# Designing a minibinder against a Bradyrhizobium transposase

Our target was a transposase from Bradyrhizobium, possibly just one domain of the protein. The site was a largely helical surface mixing hydrophobic side chains with basic ones.

Target sequence: MLGKRKGTSTFVAVIDSPMRATIGSGNRILRTIRYTRHQLVLMRAQEKNRRSEADDRAMAERIGRLIEVLDSEIAEIEADIGALIKAEAEIADDAKLMRSLPGVGPVACMQLIAQMPELGRVGPKQLAALAGLAPFNVDSGAFRGKRKIAGGRKRVRDALYMAALNAIRRADPFKAFYARLRQAGKPAKLALIAVARKLLTVLNAMMRDRKPYLQTKPT

We began with this 88-residue minibinder: MKKEKLEVLEEIAKLAKIKIDFDGVSEEEAFELMIKDSAMSLKLNLGLDYTLEEVKEVFEELGIDEGMTIDEVLERMDELVEEEEEEQ

A model of the two together, with the target as the first chain:
């Protein structure tokens, strides 16, 4: 406990699919840790048997100290298992909420979970800037210094733009919103960016409130 | 084809279009990226382990080949989605 408080999880493997690495590693790690727990429980049972059969008090005390170590290791592993199960359930819950928004498909959903943990936790102005969807960020030529920051959020911008492309084909408020912008003469790319910003705002509220999107189907 | 598989492939094709529109990626490179990203996303989202050649075969079954622009790919995919919805 007196070590550094930043755990090993603060450095997520930054492959092109950090979400996949986290989910895939979590499942393999969970199976490995459960197997290890099982082995330690068997070892503890063996040592308890040896202690009950010991004729020598000094030997029984030595075996008792080993059992205490095994108890401690088992308790730590059980805590690690609980944390991993909770994290996987939270990811699954987040995905279910995000997928309820029309336009958010499986690819966009996984990118948002992996690349935008701020969803539901910060205000919409900060979110739009982080996603590269603020109006002046559309013209990246004026913001060369922000290129590296925008590069770190490029996958979020792409996920939201992809969701906008989907939503304008299906969802009533987003399809109609896009149509109004196009009728007013806005170029298609700028209109899609506006839809993406609207989706981001809705998504942020959904994640903050832990409430799925309320779909209305036209008749 | 299963609706879930088509949904993944459609999203990856839209991502390839975004790479052309935002990142200056060429049509040839975007198509290659679409194949690679499809293989990874099918594995990640659906647990399907396809080789790159198998992904190319899936696209060919949909009427999509290397001679098409990404816009043509997206038009084809819109047709496929509409056909599947009408059969419902």
């Amino acid at each position: 406990m007196l070590g550094k408080r930043k755990g090993t999880s603060t450095f997520v493997a930054v492959i092109d699919s950090p979400m996949r690495a986290t989910i895939g590693s979590g499942n393999r790690i969970l199976r490995t840790i459960r197997y290890t727990r099982h082995q330690l429980v068997l070892m503890r049972a063996q040592e308890k048997n040896r202690r009950s059969e010991a004729d020598d008090r000094a030997m029984a005390e030595r075996i008792g100290r080993l059992i205490e170590v095994l108890d401690s290791e088992i308790a730590e592993i059980e805590a690690d298992i609980g944390a991993l199960i909770k994290a996987e359930a939270e990811i699954a819950d987040d995905a279910k909420l995000m997928r309820s928004l029309p336009g958010v498909g499986p690819v966009a959903c996984m990118q948002l979970i992996a690349q935008m943990p701020e969803l539901g936790r910060v205000g919409p102005k900060q979110l739009a800037a982080l996603a590269g969807l603020a109006p002046f960020n559309v013209d990246s030529g004026a913001f060369r210094g922000k290129r590296k920051i925008a590069g770190g959020r490029k996958r979020v911008r792409d996920a939201l733009y992809m969701a906008a492309l989907n939503a304008i084909r299906r969802a009533d408020p987003f399809k109609a919103f896009y149509a109004r912008l196009r009728q007013a003469g806005k170029p298609a790319k700028l209109a899609l960016i506006a839809v993406a910003r609207k989706l981001l705002t809705v998504l942020n509220a959904m994640m903050r409130d832990r409430k799925p999107y309320l779909q209305t189907k036209p008749t | 084809m299963k609706k879930e598989k088509l949904e993944v492939l459609e999203e990856i094709a839209k991502l390839a279009k975004i790479k052309i529109d935002f990142d200056g990626v060429s049509e040839e490179e975007a198509f290659e990226l679409m194949i690679k990203d499809s293989a990874m996303s099918l594995k990640l989202n659906l647990g399907l382990d396809y080789t790159l050649e198998e992904v190319k075969e899936v696209f060919e079954e949909l009427g999509i080949d290397e001679g098409m622009t990404i816009d043509e790919v997206l038009e084809r995919m819109d047709e496929l989605v509409e056909e599947e919805e009408e059969e419902q």

Every structure and outcome here was computed rather than measured, and real binding may differ.

The binder's first helix supplied most of the starting interface, running from the target's Arg99, Pro106 and Val107 across to Tyr161, Leu165 and Lys189. Each mutant carried one substitution and was compared with the template, meaning the best design up to that point.

## Met40Gln

Met40Gln, in the binder's second helix, was computed to be highly favorable. Methionine had made no consistent contact, whereas glutamine lay against the target's Ala75 and hydrogen-bonded to its Glu78. The binder also repositioned: its Phe22 reached the target's Leu192, and its Glu10 lost a salt bridge to Arg169. The gain may therefore have owed as much to the new placement as to the amide itself. This mutant became the template.

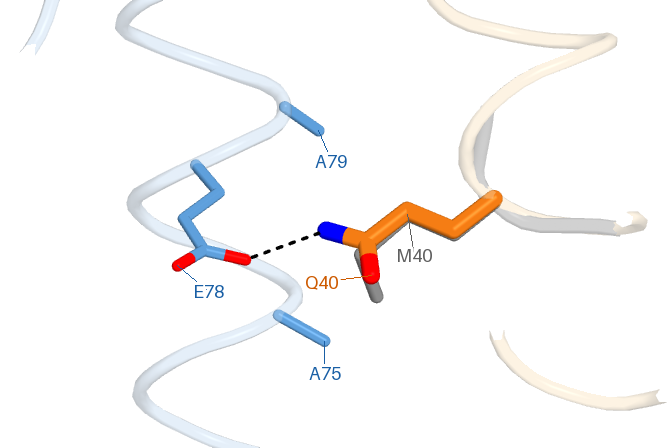
Met40Gln near the target's Ala75, Glu78 and Ala79, with the old binder laid onto the new pose, the old side chain gray, the new one orange and target residues blue. Only one of the repeated predictions is pictured each time, with dashes for its possible hydrogen bonds; the description keeps to bonds found in a majority of the models.

## Glu7Gln

With Glu7Gln, in the first helix, we had a mutant expected to be a much weaker binder. Glutamate had formed a salt bridge with the target's Arg99 and rested against Pro106. Glutamine only grazed them, and the binder moved. Since these side chains are nearly the same size, the missing charge was the likely cause, and we kept Glu7.

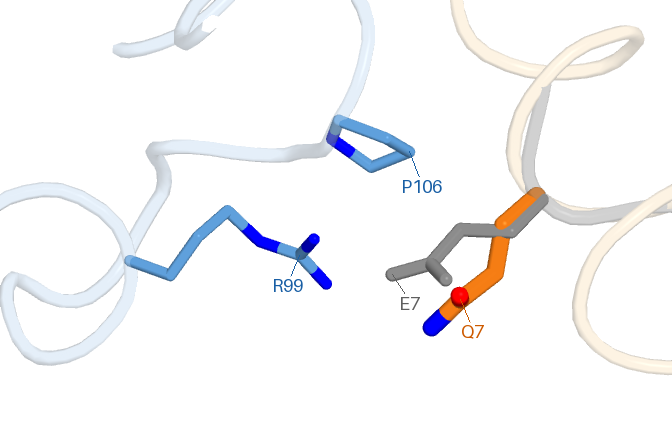
Glu7Gln beside the target's Arg99 and Pro106, with the old binder overlaid on the new pose.

## Asp23Glu

Asp23Glu, farther along that helix, was computed to be unfavorable. Either acid paired with the target's Lys154 while sitting near the like charge of Asp158. The binder shifted and its Val8 picked up the target's Pro106, but these contacts did not explain the loss. Asp23 stayed.

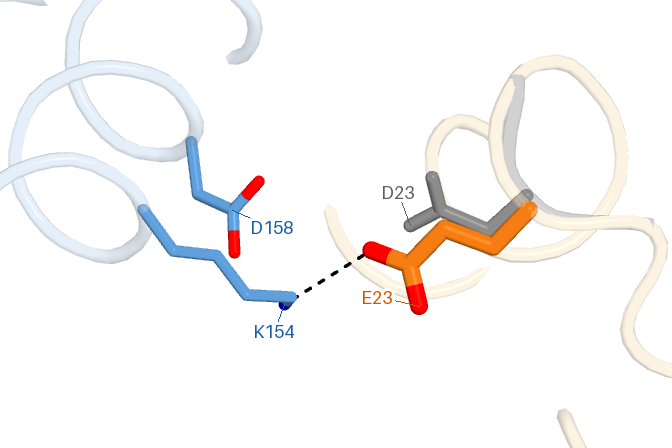
Asp23Glu with the target's Lys154 and Asp158, the old binder superimposed on the new pose.

## Phe22Tyr

Next door, Phe22Tyr was expected to give a weaker binder. Phenylalanine had nestled among the target's Tyr161, Lys189, Leu192 and Ile193. Tyrosine kept Tyr161 and Lys189 but lost the leucine and isoleucine, and the binder's Glu10 lost a salt bridge to Arg170. A polar hydroxyl probably suited that greasy patch poorly, and the template was unchanged.

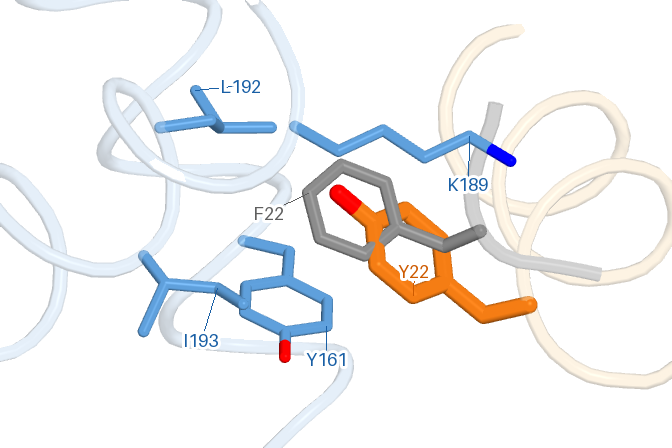
Phe22Tyr among the target's Tyr161, Lys189, Leu192 and Ile193.

## Ile18Pro

The substitution Ile18Pro was computed to be very unfavorable. Isoleucine had lain against the target's Tyr161 and Leu165, and with proline the binder could not be placed reliably at all. Proline lacks the backbone NH that a helix needs for hydrogen bonding, so it plausibly disturbed the main binding helix as well as removing a hydrophobic contact. We retained Ile18.

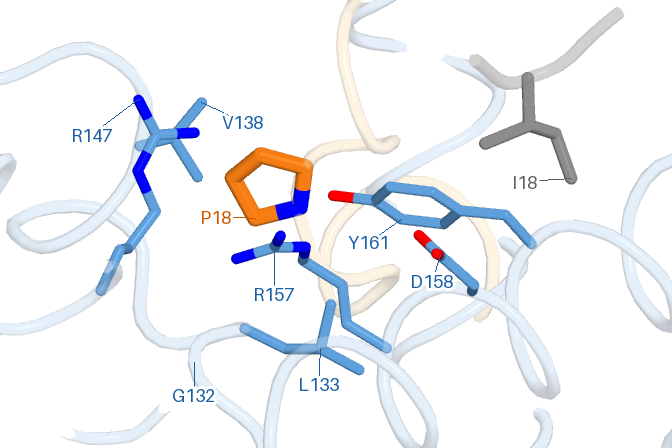
Ile18Pro laid onto the earlier design's pose, near target residues including Arg157, Asp158 and Tyr161.

## Phe22Ile

A weaker binder was also expected from Phe22Ile. Like tyrosine, isoleucine touched the target's Tyr161 and Lys189 but missed Leu192 and Ile193. Being hydrophobic was apparently not enough here. Taken together, the two mutants suggested that this position needed both the reach of a ring and a nonpolar tip, so Phe22 remained.

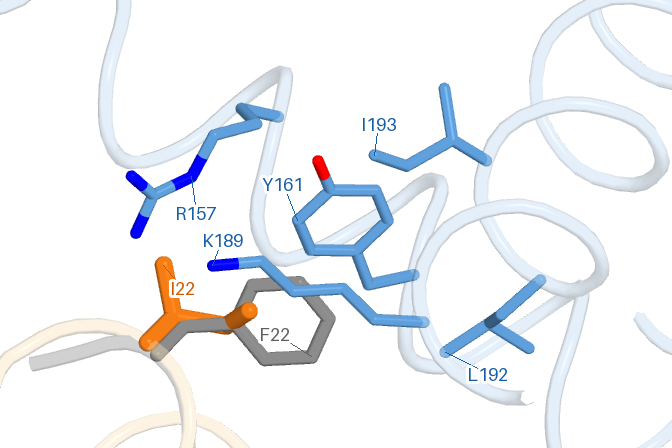
Phe22Ile with the target's Arg157, Tyr161, Lys189, Leu192 and Ile193.

## Glu11Gln

Glu11Gln, in the first helix, was computed to be unfavorable. Glutamate had hydrogen-bonded to the backbone of the target's Gly105, Val107 and Ala108, where a loop turns into a helix. Glutamine still lay against Gly105, Pro106 and Val107, but the hydrogen bonds were gone. The start of a helix exposes NH groups and carries a partial positive charge, which probably favored a carboxylate over a neutral amide. We set this mutant aside.

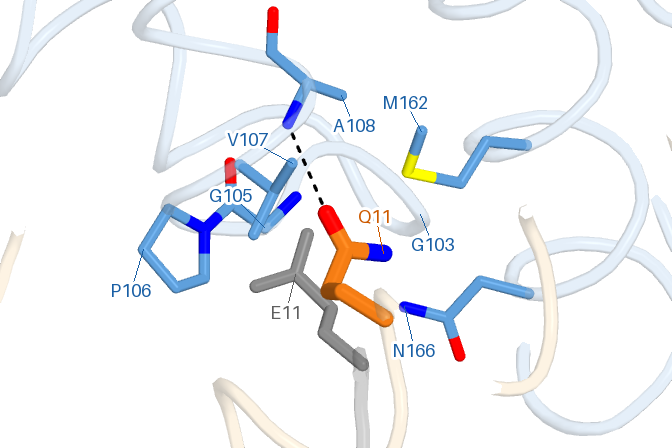
Glu11Gln beside the target's Gly105, Pro106, Val107 and Ala108.

## Ile18Tyr

The Ile18Tyr mutant was expected to be a far weaker binder. Tyrosine held on to the target's Leu165 but lost Tyr161, and the binder settled differently. Its Met1, Glu4 and Lys5 found the target's Ala79, Lys86 and Glu78, respectively. Meanwhile, its Glu7 and Glu10 lost their salt bridges to Arg99 and Arg170, and its Lys14 left Leu165. The ring may have been too bulky for the space, and the new contacts evidently did not compensate. Ile18 stayed.

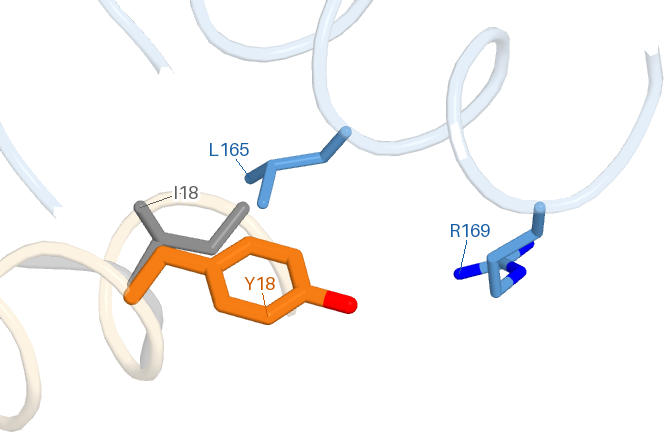
Ile18Tyr near the target's Leu165 and Arg169, with the old binder laid onto the new pose.

## Glu10Asp

Shortening a first-helix acid with Glu10Asp was computed to be strongly unfavorable. Aspartate preserved the salt bridge to the target's Arg170, but the binder moved. Although its Val8 gained the target's Pro106, its Asp21 lost a backbone hydrogen bond with Lys189, and its Phe22 came away from Leu192 and Ile193. Perhaps the shorter side chain could hold the arginine only by pulling the helix out of place. We kept Glu10.

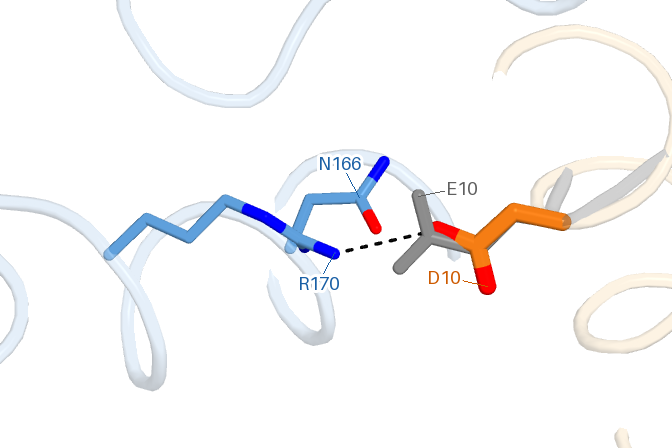
Glu10Asp with the target's Asn166 and Arg170, the old binder overlaid on the new pose.

## Glu11Leu

For Glu11Leu, the expectation was a much weaker binder. Glutamate had engaged the target's backbone around Gly105 to Ala108, whereas the leucine mutant had no dependable placement. Leucine cannot hydrogen-bond through its side chain, so it would presumably have covered those backbone groups without satisfying them. The template stood.

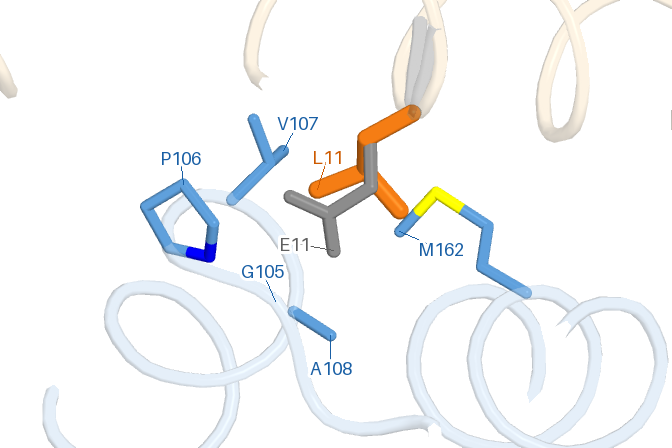
Glu11Leu laid onto the earlier design's pose, beside the target's Gly105 to Ala108 and Met162.

## Lys14Asn

Lys14Asn, midway along the first helix, was computed to be favorable. Lysine had touched the target's Leu165 and hydrogen-bonded to Asn166, but its positive charge sat close to Arg170. Asparagine gave up that hydrogen bond and lay against Met162 and Leu165. Relief from charge repulsion, perhaps helped by the methionine contact, seemed to outweigh the lost bond. The new template carried Asn14 along with Gln40.

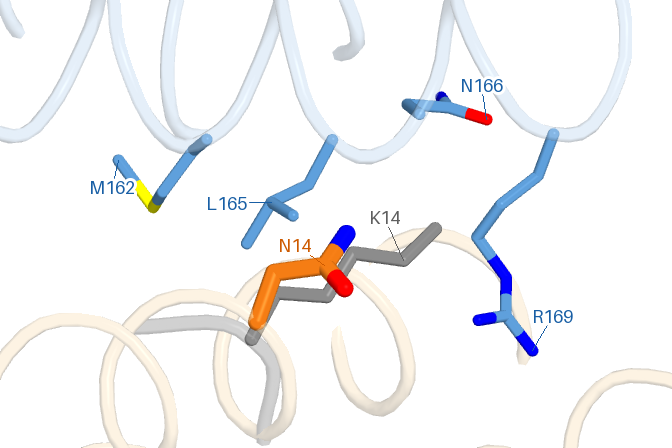
Lys14Asn among the target's Met162, Leu165, Asn166 and Arg169.

## Ser41Gln

In the second helix, Ser41Gln was computed to be about neutral. Serine had scarcely reached the target's Val107, and the longer glutamine rested against it. A polar side chain on a hydrophobic one may have had little to offer, and we stayed with Ser41.

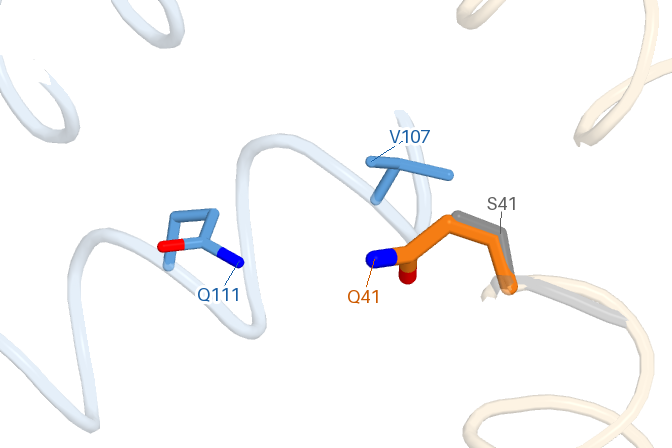
Ser41Gln near the target's Val107 and Gln111, with the old binder superimposed on the new pose.

## Glu7Asp

Glu7Asp yielded a mutant expected to be a weaker binder. Aspartate still touched the target's Pro106 but no longer paired with Arg99. New hydrogen bonds, from the binder's Glu11 to the target's Gly105 backbone and from its Asn14 to Asn166, did not make up for this. Alongside Glu7Gln, the result suggested that the salt bridge required length as well as charge. Glu7 remained.

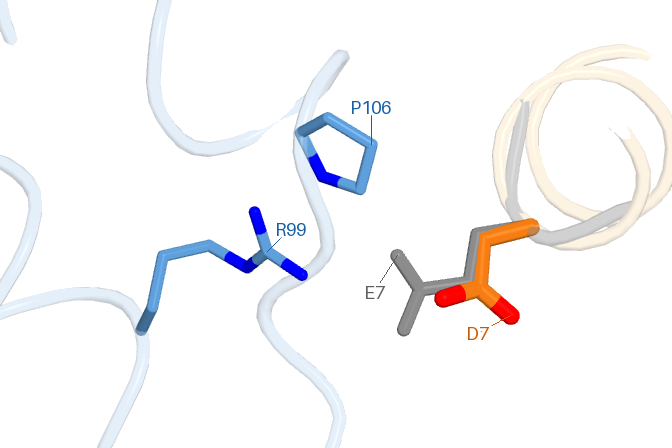
Glu7Asp beside the target's Arg99 and Pro106, with the old binder laid onto the new pose.

## Asp23Glu with Asn14 in place

On the template containing Asn14, Asp23Glu was computed to make essentially no difference. Again, either acid paired with the target's Lys154 and sat near Asp158. The binder's Glu11 gained a hydrogen bond to the target's Gly105 backbone, while its Asn45 lost touch with Pro106. The extra length had helped on neither template, though its cost appeared to depend on context. We kept Asp23.

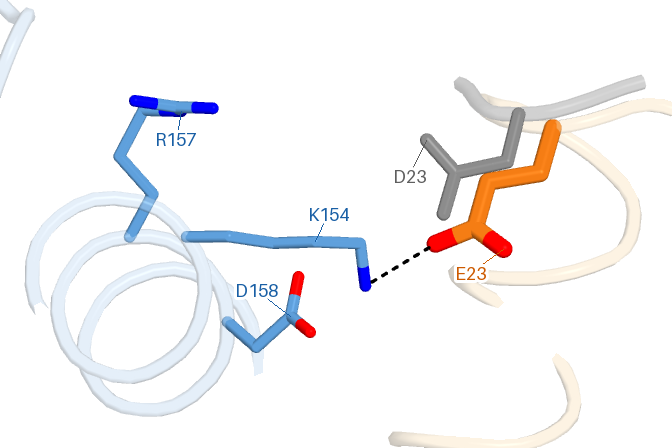
Asp23Glu with the target's Lys154, Arg157 and Asp158.

## Glu11Asp

The Glu11Asp mutant was expected to be a stronger binder. Aspartate maintained the hydrogen bonds to the backbone of the target's Val107 and Ala108, stayed against Gly105, and exchanged contact with Pro106 for Met162. Elsewhere, the binder's Val8 took over from its Asn45 against Pro106, and its Asn14 hydrogen-bonded to the target's Asn166. Unlike glutamine or leucine, aspartate preserved the carboxylate, and its shorter reach may have let the neighbors sit more snugly. Asp11 joined the template.

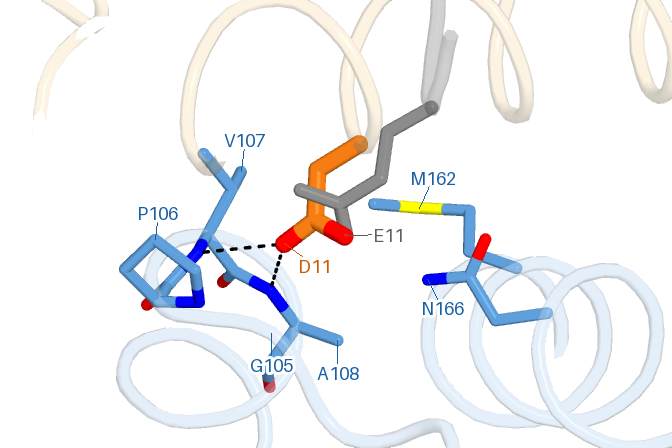
Glu11Asp beside the target's Gly105 to Ala108, Met162 and Asn166.

## Asn45Phe

Asn45Phe, in the second helix, was computed to be neither clearly favorable nor unfavorable. Asparagine had only brushed the target's Ile23, Pro106, Val107 and Met110, and phenylalanine made proper contact with this hydrophobic patch. However, the binder's Val8 lost Pro106, so the ring may simply have traded one contact for another. Asn45 stayed.

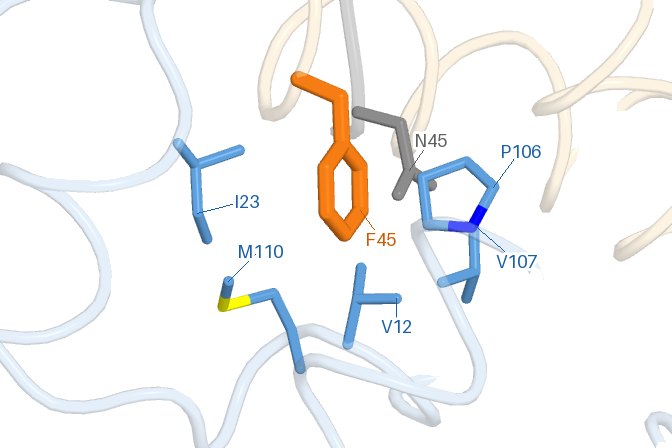
Asn45Phe with the target's Val12, Ile23, Pro106, Val107 and Met110.

## The final design

The best design combined Met40Gln, Lys14Asn and Glu11Asp. Its interface was modelled with confidence, and it was expected to be a much stronger binder than the starting design. Gln40 was no longer among the steady contacts, which hinted that its benefit had been indirect.

Final sequence: MKKEKLEVLEDIANLAKIKIDFDGVSEEEAFELMIKDSAQSLKLNLGLDYTLEEVKEVFEELGIDEGMTIDEVLERMDELVEEEEEEQ

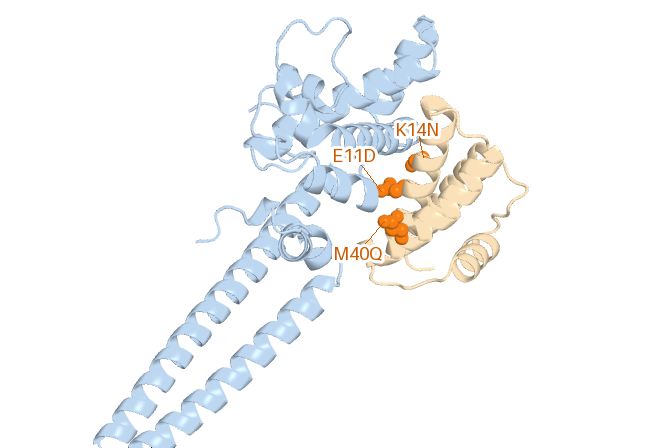
The whole final complex, with the target pale blue, the binder pale orange and the side chains that differ from the start as orange spheres.

## What this target wanted from a binder

The predictions favored an interface carried by the binder's first helix, with acids of particular lengths. Glutamate suited position 7, reaching the target's Arg99, and position 10, which ended up paired with Arg169 and Arg170. Position 11 did best with aspartate against the backbone of Val107 and Ala108. At position 14, near the target's arginines, neutral asparagine was preferred to lysine.

Farther along, they favored isoleucine at position 18, against the target's Tyr161 and Leu165, and phenylalanine at 22, extending to Leu192 and Ile193. Aspartate at 23 was sufficient for pairing with Lys154. Outside this helix, glutamine was preferred to methionine at 40, and the binder's Asp78 also paired with Arg169 and Arg170, although it was never varied.

The predictions argued against neutralizing positions 7 or 11, shortening 7 or 10, putting proline or tyrosine at 18, or trading Phe22 for tyrosine or isoleucine. Larger side chains at 41 and 45 added contact without a computed benefit. What counted most seemed to be seating the acids and the hydrophobic residues of the first helix at the same time.